Side-chain edits to a minibinder against a DUF4219 domain-containing protein

The target is a DUF4219 domain-containing protein from Trichonephila clavipes, possibly a single domain of it: MNSVASTLNRVTDMEFNNQISVLTQNNWNTWKHDMQVLLMHYGCWQFIIQTKPEQPDEEATYKEKLDLQLRKDRCYTLIYTNISSDLKNLITETTDGVAAWKILKDHFEPVTRARVIQLLDQFFGTKYQPGEDVGIFISRVKTAATRLQEAGHKLDDLYIGFQLIRWLPQEFSLPCNKSTDGKKRTSELSKLKQS

The starting design is a 93-residue minibinder: SEKEAALNLEREQENALKTYAEWARLLIEDGALRLAKKILETIEDVAERSVDMAREYMEQFEDDEDAQRRLRGYISAARDIAEEVREEYEEAR

Here is the predicted structure of the unmutated complex.
């Protein structure tokens, strides 16, 4: 049984859904993680993380050489078919999936880094203004958090809460920030649960 | 379970600390030290809260050796993250 037939049987037997979002200018981090999972499923991710290209032994059989080349071609194919037309121009000069991955990563990671710094400045720069409606301030914090999420960084209410505690006036603080120590309240609850 | 909810919350707080640490390191590397300091102070506040909560959970689950081990791990991680980012900030300042 040759490795090509075995590969086709594996794909058919797994009933794997190969659909991921197409890479655009705005979804690098999500696409990167989805593509990593896809490449892991097809046995191609190891090529991306190796510092040295995998090569067959000179004494490798025809089947072993064919199998390695098919996996290398699969890596490129999965990347190429899941990126938008305007991004395909970045990788048209190679058919090597490792090279294609590096080109895309270099293209997005400096932009992603600079954009994250910009968004962090906006998020941590959102301060409560004296006389401002508290609901409007909370909305501004949530908007800044959403922009970080759109750049591929998961933010939930925990992160928003940290920002609110830091800047809201004391009269709007959670009960644990007033005359009663939050540690004392938590300790009392812990004692009750131990009963 | 109540135990798994507590451990999940501690894990989520550790993940938040790691994320903030990554952002602080980017800012230090780029020389944006005023913003990096703001994140560092948030890291230190979150780490302190995470450690306090973990200690209360350790009292609550004192007979559960697996919970004790995991909570000690979260305490150590929170402290290490805050200390490492503080050191990196002070070296760059």
């Amino acid at each position: 049984m040759n490795s090509v037939a075995s590969t086709l049987n594996r794909v058919t037997d797994m009933e794997f859904n190969n659909q991921i979002s197409v890479l655009t200018q705005n979804n690098w981090n999500t696409w990167k993680h989805d593509m990593q999972v896809l490449l892991m499923h097809y046995g191609c991710w190891q090529f991306i993380i190796q510092t040295k290209p995998e090569q067959p032994d000179e004494e490798a059989t025809y089947k072993e050489k064919l199998d390695l080349q098919l996996r290398k071609d699969r890596c490129y194919t999965l990347i190429y078919t899941n990126i938008s037309s305007d991004l395909k121009n970045l990788i048209t000069e190679t058919t090597d999936g490792v090279a294609a991955w590096k080109i895309l990563k270099d293209h997005f990671e400096p932009v992603t880094r600079a954009r994250v710094i910009q968004l962090l400045d906006q998020f941590f720069g959102t301060k409560y203004q004296p006389g401002e409606d508290v609901g409007i301030f909370i909305s501004r914090v949530k908007t800044a958090a959403t922009r970080l999420q759109e750049a591929g960084h998961k933010l939930d209410d925990l992160y928003i809460g940290f920002q609110l505690i830091r800047w809201l006036p004391q009269e709007f603080s959670l009960p644990c920030n007033k005359s009663t120590d939050g540690k004392k309240r938590t300790s009392e609850l812990s004692k009750l649960k131990q009963s | 379970s109540e135990k798994e909810a507590a451990l999940n919350l501690e894990r989520e707080q550790e993940n938040a600390l790691k994320t903030y640490a990554e952002w602080a390191r980017l800012l230090i590397e780029d020389g944006a030290l005023r913003l990096a300091k703001k994140i560092l102070e948030t890291i230190e506040d979150v780490a302190e809260r995470s450690v306090d909560m973990a200690r209360e959970y350790m009292e609550q689950f004192e007979d559960d050796e697996d919970a004790q081990r995991r909570l000690r791990g979260y305490i150590s991680a929170a402290r290490d993250i805050a200390e490492e980012v503080r050191e990196e900030y002070e070296e760059a300042r």

The site is mostly helical. One stretch of the target presents Ile117, Leu120 and Phe124 alongside the charged Arg113 and Asp121. Another presents Leu158, Tyr159, Phe162 and Arg166, with His153 and Leu155 in the preceding loop. The binder meets this surface with its first two helices. Every residue named here with a number above 100 is the target's, and the rest are the binder's.

All structures and binding effects below are inferred by computation, and none is measured. Each step edits the parent sequence, meaning the best design so far, and is compared with it.

Step 1 is Leu26→Phe, in helix 1, where the leucine rests against the target's Arg113 and Ile117. The variant comes out about level in the prediction and is not kept. The ring holds both partners and reaches Val116, but other contacts drop away, including the salt bridge from Glu41 to Arg166. Gains and losses may cancel.

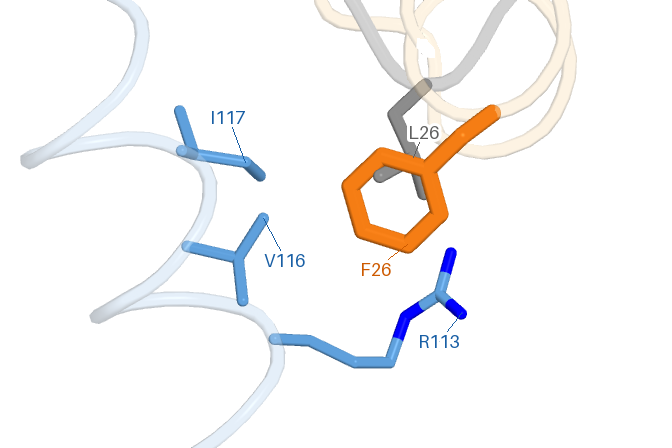
Leu26→Phe, with the old side chain in gray, the new one in orange, and target Arg113, Val116 and Ile117 in blue. These views use one predicted model apiece and draw its polar contacts as dashes; only those that persist from model to model count as bonds in the text.

Step 2, Thr19→Met, replaces a helix 1 threonine that lies against the target's Tyr159 and hydrogen-bonds to it. In the prediction it comes out behind, so threonine stays. The complex cannot be modelled reliably, which leaves no new contacts to read. Methionine is longer and has no hydroxyl, so it plausibly gives up the hydrogen bond and crowds the tyrosine.

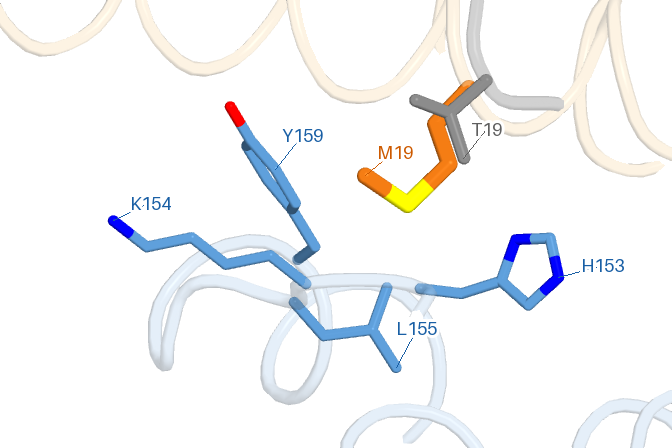
Thr19→Met, shown with target His153, Lys154, Leu155 and Tyr159.

Step 3 makes the edit Ala16→Met in helix 1, where alanine touches only the target's Tyr159. This variant comes out far ahead in the prediction and becomes the parent sequence. Methionine spans Leu158, Tyr159 and Phe162. The binder also shifts on the target: Arg49 meets Phe162, Leu35 reaches Ile117, and Asp45 replaces Glu41 as the salt-bridge partner of Arg166. A long, flexible, nonpolar chain probably fills a hydrophobic space that a methyl group leaves open.

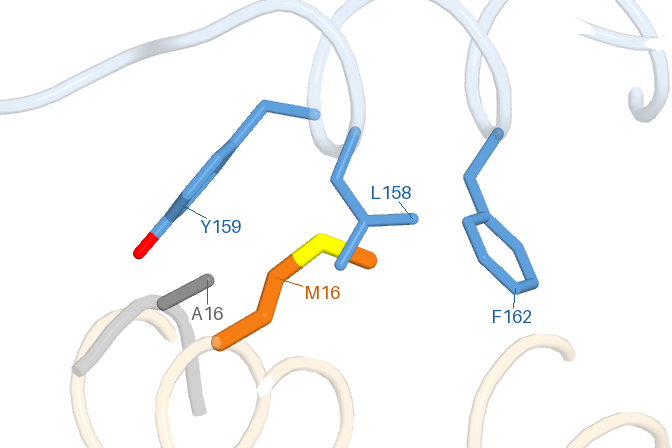
Ala16→Met, shown with target Leu158, Tyr159 and Phe162.

In step 4, Leu27→Ala shortens a helix 1 side chain that contacts the target's Ile117. The prediction puts it ahead, and it joins Met16 in the parent sequence. Alanine only grazes Ile117, but nearby Trp23 gains a hydrogen bond to His153 and a contact with Tyr159. Removing bulk here may let the helix settle so that neighbouring residues fit better.

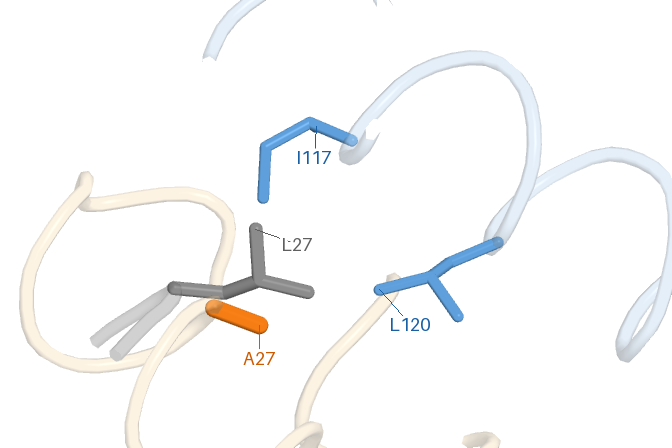
Leu27→Ala, beside target Ile117 and Leu120.

Step 5 is Glu29→Gln, at a helix 1 glutamate that forms a salt bridge with the target's Arg113. The prediction hardly moves, and glutamate is retained. The neutral amide makes only glancing contact with the arginine. This charge pair seems to add little, perhaps because Asp30 also pairs with Arg113.

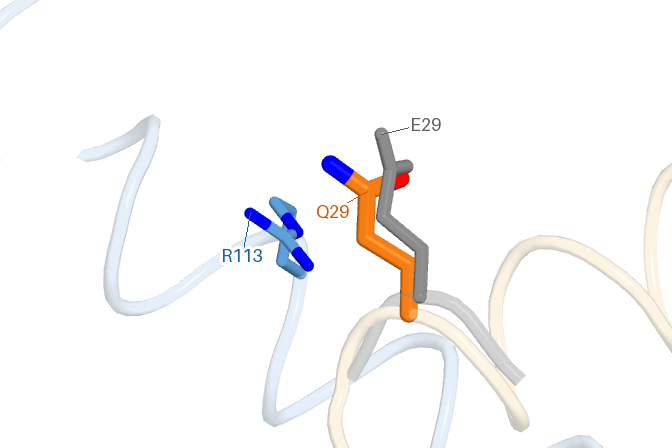
Glu29→Gln, beside target Arg113.

Step 6 moves to helix 2 with Leu35→Asp. The leucine sits against the target's Ile117, Leu120 and Asp121. The variant comes out far behind in the prediction and is dropped. No dependable bound arrangement emerges. A likely cause is that the carboxylate would have to shed water beside nonpolar side chains while also facing the negative charge of Asp121.

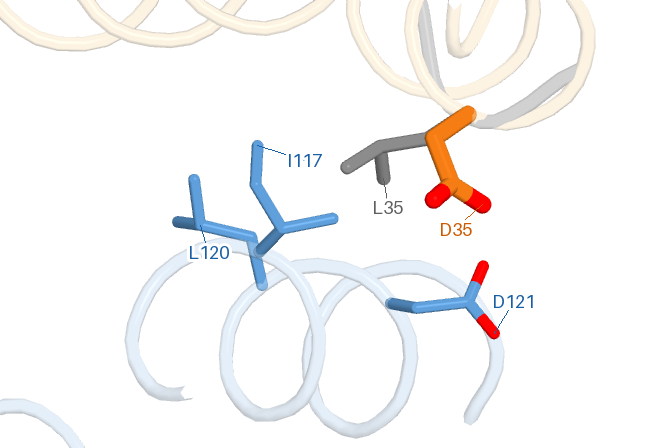
Leu35→Asp, laid onto the pose of the parent sequence, with target Ile117, Leu120 and Asp121.

Step 7, Ile39→Val, takes one carbon from a helix 2 residue touching the target's Phe124. The two versions come out roughly even in the prediction, and isoleucine stays. Valine still meets the ring, which suggests that either branched nonpolar side chain reaches far enough.

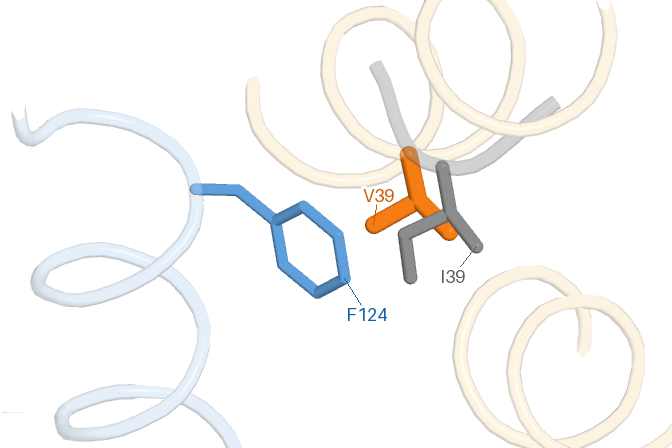
Ile39→Val, shown with target Phe124.

Step 8 is Leu35→Ala, again at the leucine that contacts the target's Ile117, Leu120 and Asp121. It comes out about level in the prediction and is not carried forward. Alanine keeps only Asp121, while Ile39 picks up Leu120 and Lys38 settles against Asp121 and Gly125. These neighbours may make up for the missing bulk. The result with aspartate therefore probably reflects its charge more than the loss of leucine.

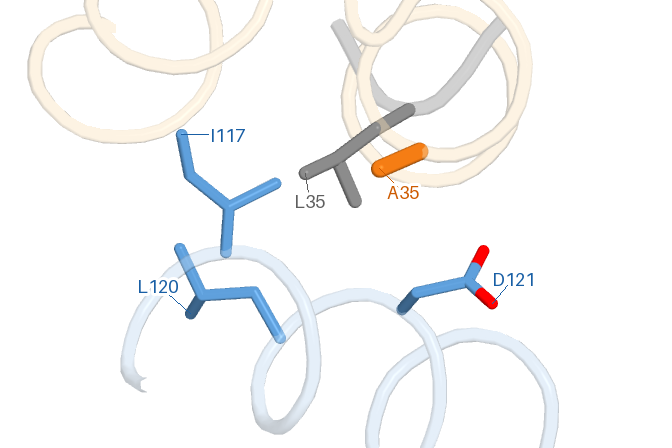
Leu35→Ala, shown with target Ile117, Leu120 and Asp121.

In step 9 the edit is Trp23→Pro, within helix 1. The tryptophan lies among the target's Leu120, Phe124, His153, Leu155 and Tyr159, and hydrogen-bonds to the histidine. The prediction places the variant far behind, and the parent sequence stands. The binder has no trustworthy placement on the target. Proline removes a broad aromatic surface and, lacking a backbone amide hydrogen, tends to break helices. This step cannot separate the two effects.

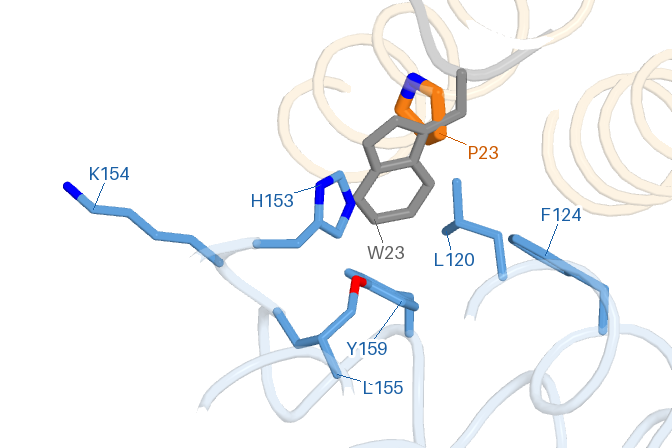
Trp23→Pro, among target Leu120, Phe124, His153, Leu155 and Tyr159.

Step 10, Asp30→Ser, alters a helix 1 residue that pairs with the target's Arg113 and leans on Ile117. It comes out neither ahead nor behind in the prediction, so aspartate remains. Serine touches both residues without the salt bridge. As in step 5, one acid near Arg113 appears dispensable while the other is present.

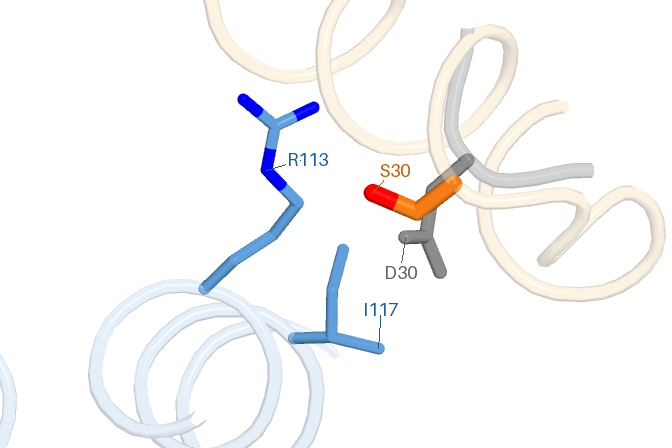
Asp30→Ser, beside target Arg113 and Ile117.

Step 11 is Trp23→Tyr, at the tryptophan that reaches from the target's Leu120 and Phe124 across to His153, Leu155 and Tyr159. The predicted result is a near tie, and tryptophan is kept. Tyrosine holds Leu120, Phe124 and the hydrogen bond to His153, though it lets go of Leu155 and Tyr159. Thr19 also loses its hydrogen bond to Tyr159, so that bond alone may not explain step 2. A smaller aromatic ring with a polar group seems able to do most of the work at position 23.

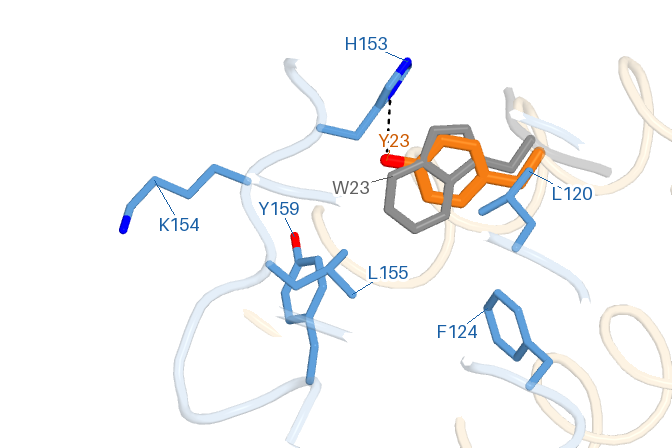
Trp23→Tyr, among target Leu120, Phe124, His153, Leu155 and Tyr159.

Step 12 makes the edit Met16→Tyr, where methionine lies across the target's Leu158, Tyr159 and Phe162. In the prediction this comes out far behind, and methionine stays. Tyrosine keeps those partners and adds a hydrogen bond to Asp156, while Arg49 leaves Phe162. The contacts do not account for so large a drop. A wide, rigid ring may fit poorly where a flexible chain can adapt.

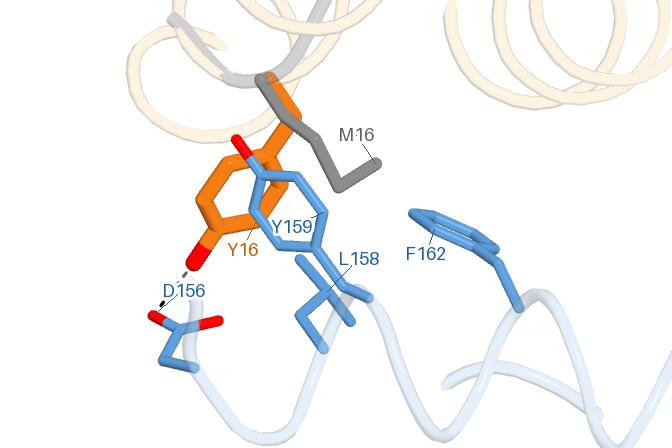
Met16→Tyr, shown with target Asp156, Leu158, Tyr159 and Phe162.

Step 13 is Gln13→Ile, at a helix 1 glutamine that touches the target's Phe162 in the parent sequence. The variant comes out ahead in the prediction, and the edit is carried forward with Met16 and Ala27. Isoleucine meets the same ring, Asp45 gains side-chain contact with Arg166, and Trp23 loses its hydrogen bond to His153. A hydrocarbon side chain is probably a better neighbour for phenylalanine than a polar amide, extending the nonpolar patch around Met16.

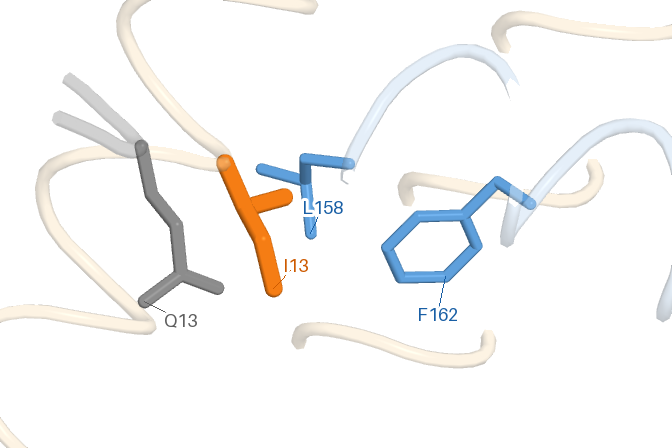
Gln13→Ile, beside target Leu158 and Phe162.

In step 14, Thr42→Gln lengthens a helix 2 residue that rests on the target's Phe124. The prediction leaves it about even with the parent sequence, which keeps threonine. Glutamine retains Phe124 and hydrogen-bonds to Arg166 and to the backbone of Phe162, while the salt bridge with Arg166 passes from Asp45 to Glu41. The new hydrogen bonds may do little more than replace those the same groups make with water.

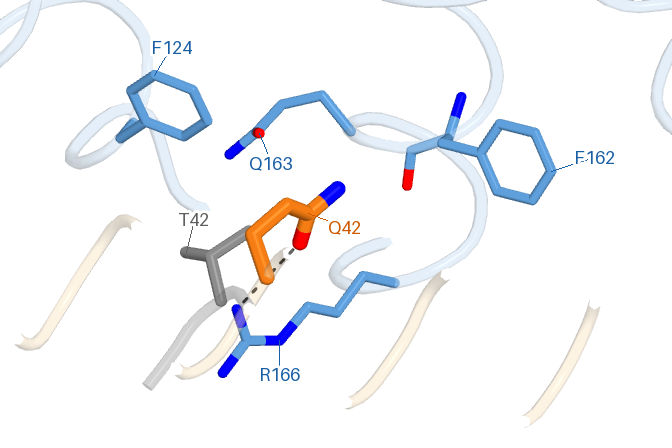
Thr42→Gln, shown with target Phe124, Phe162, Gln163 and Arg166.

Step 15 is Leu26→Met, at the helix 1 leucine next to the target's Arg113 and Ile117. It comes out essentially level in the prediction and is set aside. Methionine adds Val116, while Asp30 loses touch with Ile117. Phenylalanine also reaches Val116 in step 1, so extending toward that residue appears to offer little net benefit.

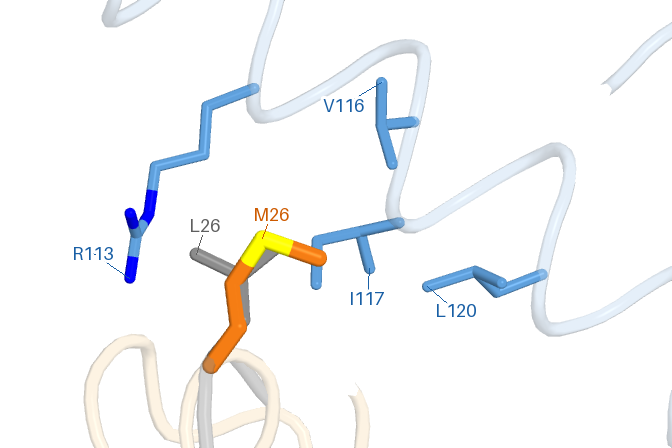
Leu26→Met, shown with target Arg113, Val116, Ile117 and Leu120.

Step 16, Leu35→Val, shortens the helix 2 leucine facing the target's Ile117, Leu120 and Asp121. Neither version pulls ahead in the prediction, and leucine remains. Valine keeps the same partners, Ile39 reaches Leu120, and Trp23 regains its hydrogen bond to His153. Taken with alanine and aspartate, this suggests that position 35 accepts nonpolar residues of several sizes but not a negative charge.

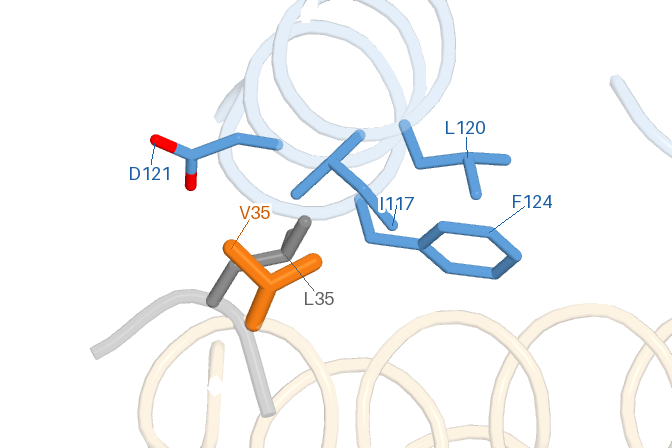
Leu35→Val, shown with target Ile117, Leu120, Asp121 and Phe124.

Step 17 is Met16→Ala, which restores the starting residue where methionine contacts the target's Leu158, Tyr159 and Phe162. The variant comes out behind in the prediction, so methionine is retained. Alanine touches the aromatic residues but misses Leu158, and Arg49 again leaves Phe162. A new salt bridge from Glu41 to Arg166 apparently does not make up the difference. Filling this space seems to matter even with Ile13 and Ala27 in place.

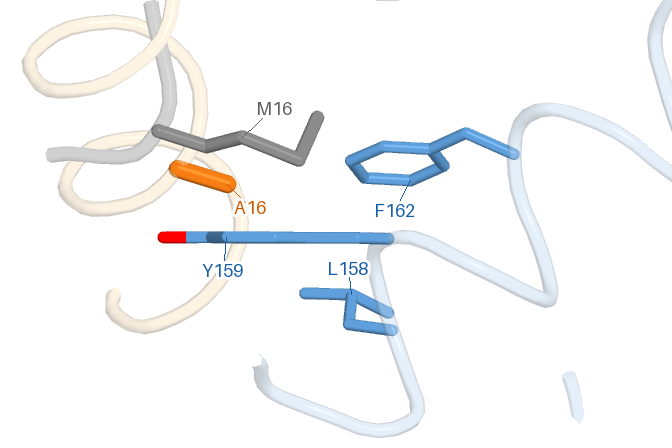
Met16→Ala, shown with target Leu158, Tyr159 and Phe162.

The best design overall carries Gln13→Ile/Ala16→Met/Leu27→Ala. It comes out far ahead of the starting design in the prediction, and its interface is modelled with confidence. Its sequence is: SEKEAALNLEREIENMLKTYAEWARLAIEDGALRLAKKILETIEDVAERSVDMAREYMEQFEDDEDAQRRLRGYISAARDIAEEVREEYEEAR

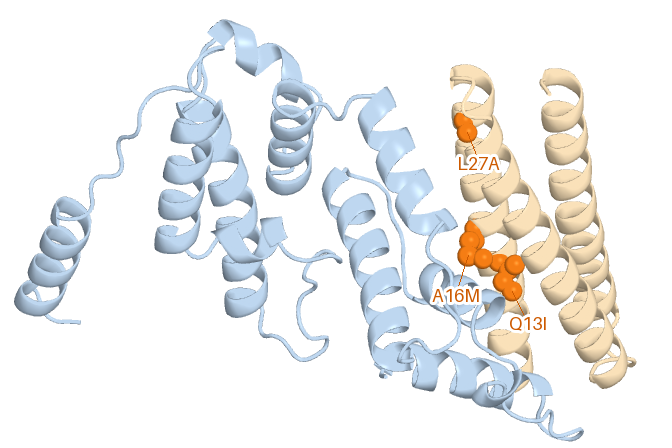
The whole final complex, with the target in pale blue, the binder in pale orange, and the side chains that differ from the start as orange spheres.

For this target, the predictions favor a binder whose first helix lays a well-fitted nonpolar face across the site. Position 16 does best with methionine, long and flexible, against the target's Leu158, Tyr159 and Phe162, supported by a nonpolar isoleucine at 13. Position 23 suits an aromatic residue, tryptophan or tyrosine, between the target's Leu120, Phe124 and His153. Smaller side chains are preferred on either side of it: threonine over methionine at 19, and alanine over leucine at 27.

Other positions allow more freedom. Leucine, valine or alanine serves at 35, isoleucine or valine at 39, and leucine, methionine or phenylalanine at 26. Either acid facing the target's Arg113 can be replaced singly with little predicted effect, and extra hydrogen bonds from position 42 bring no clear gain. The choices the predictions disfavor are proline at 23, a negative charge at 35 beside the target's Asp121, methionine at 19, and a residue at 16 as short as alanine or as wide and rigid as tyrosine.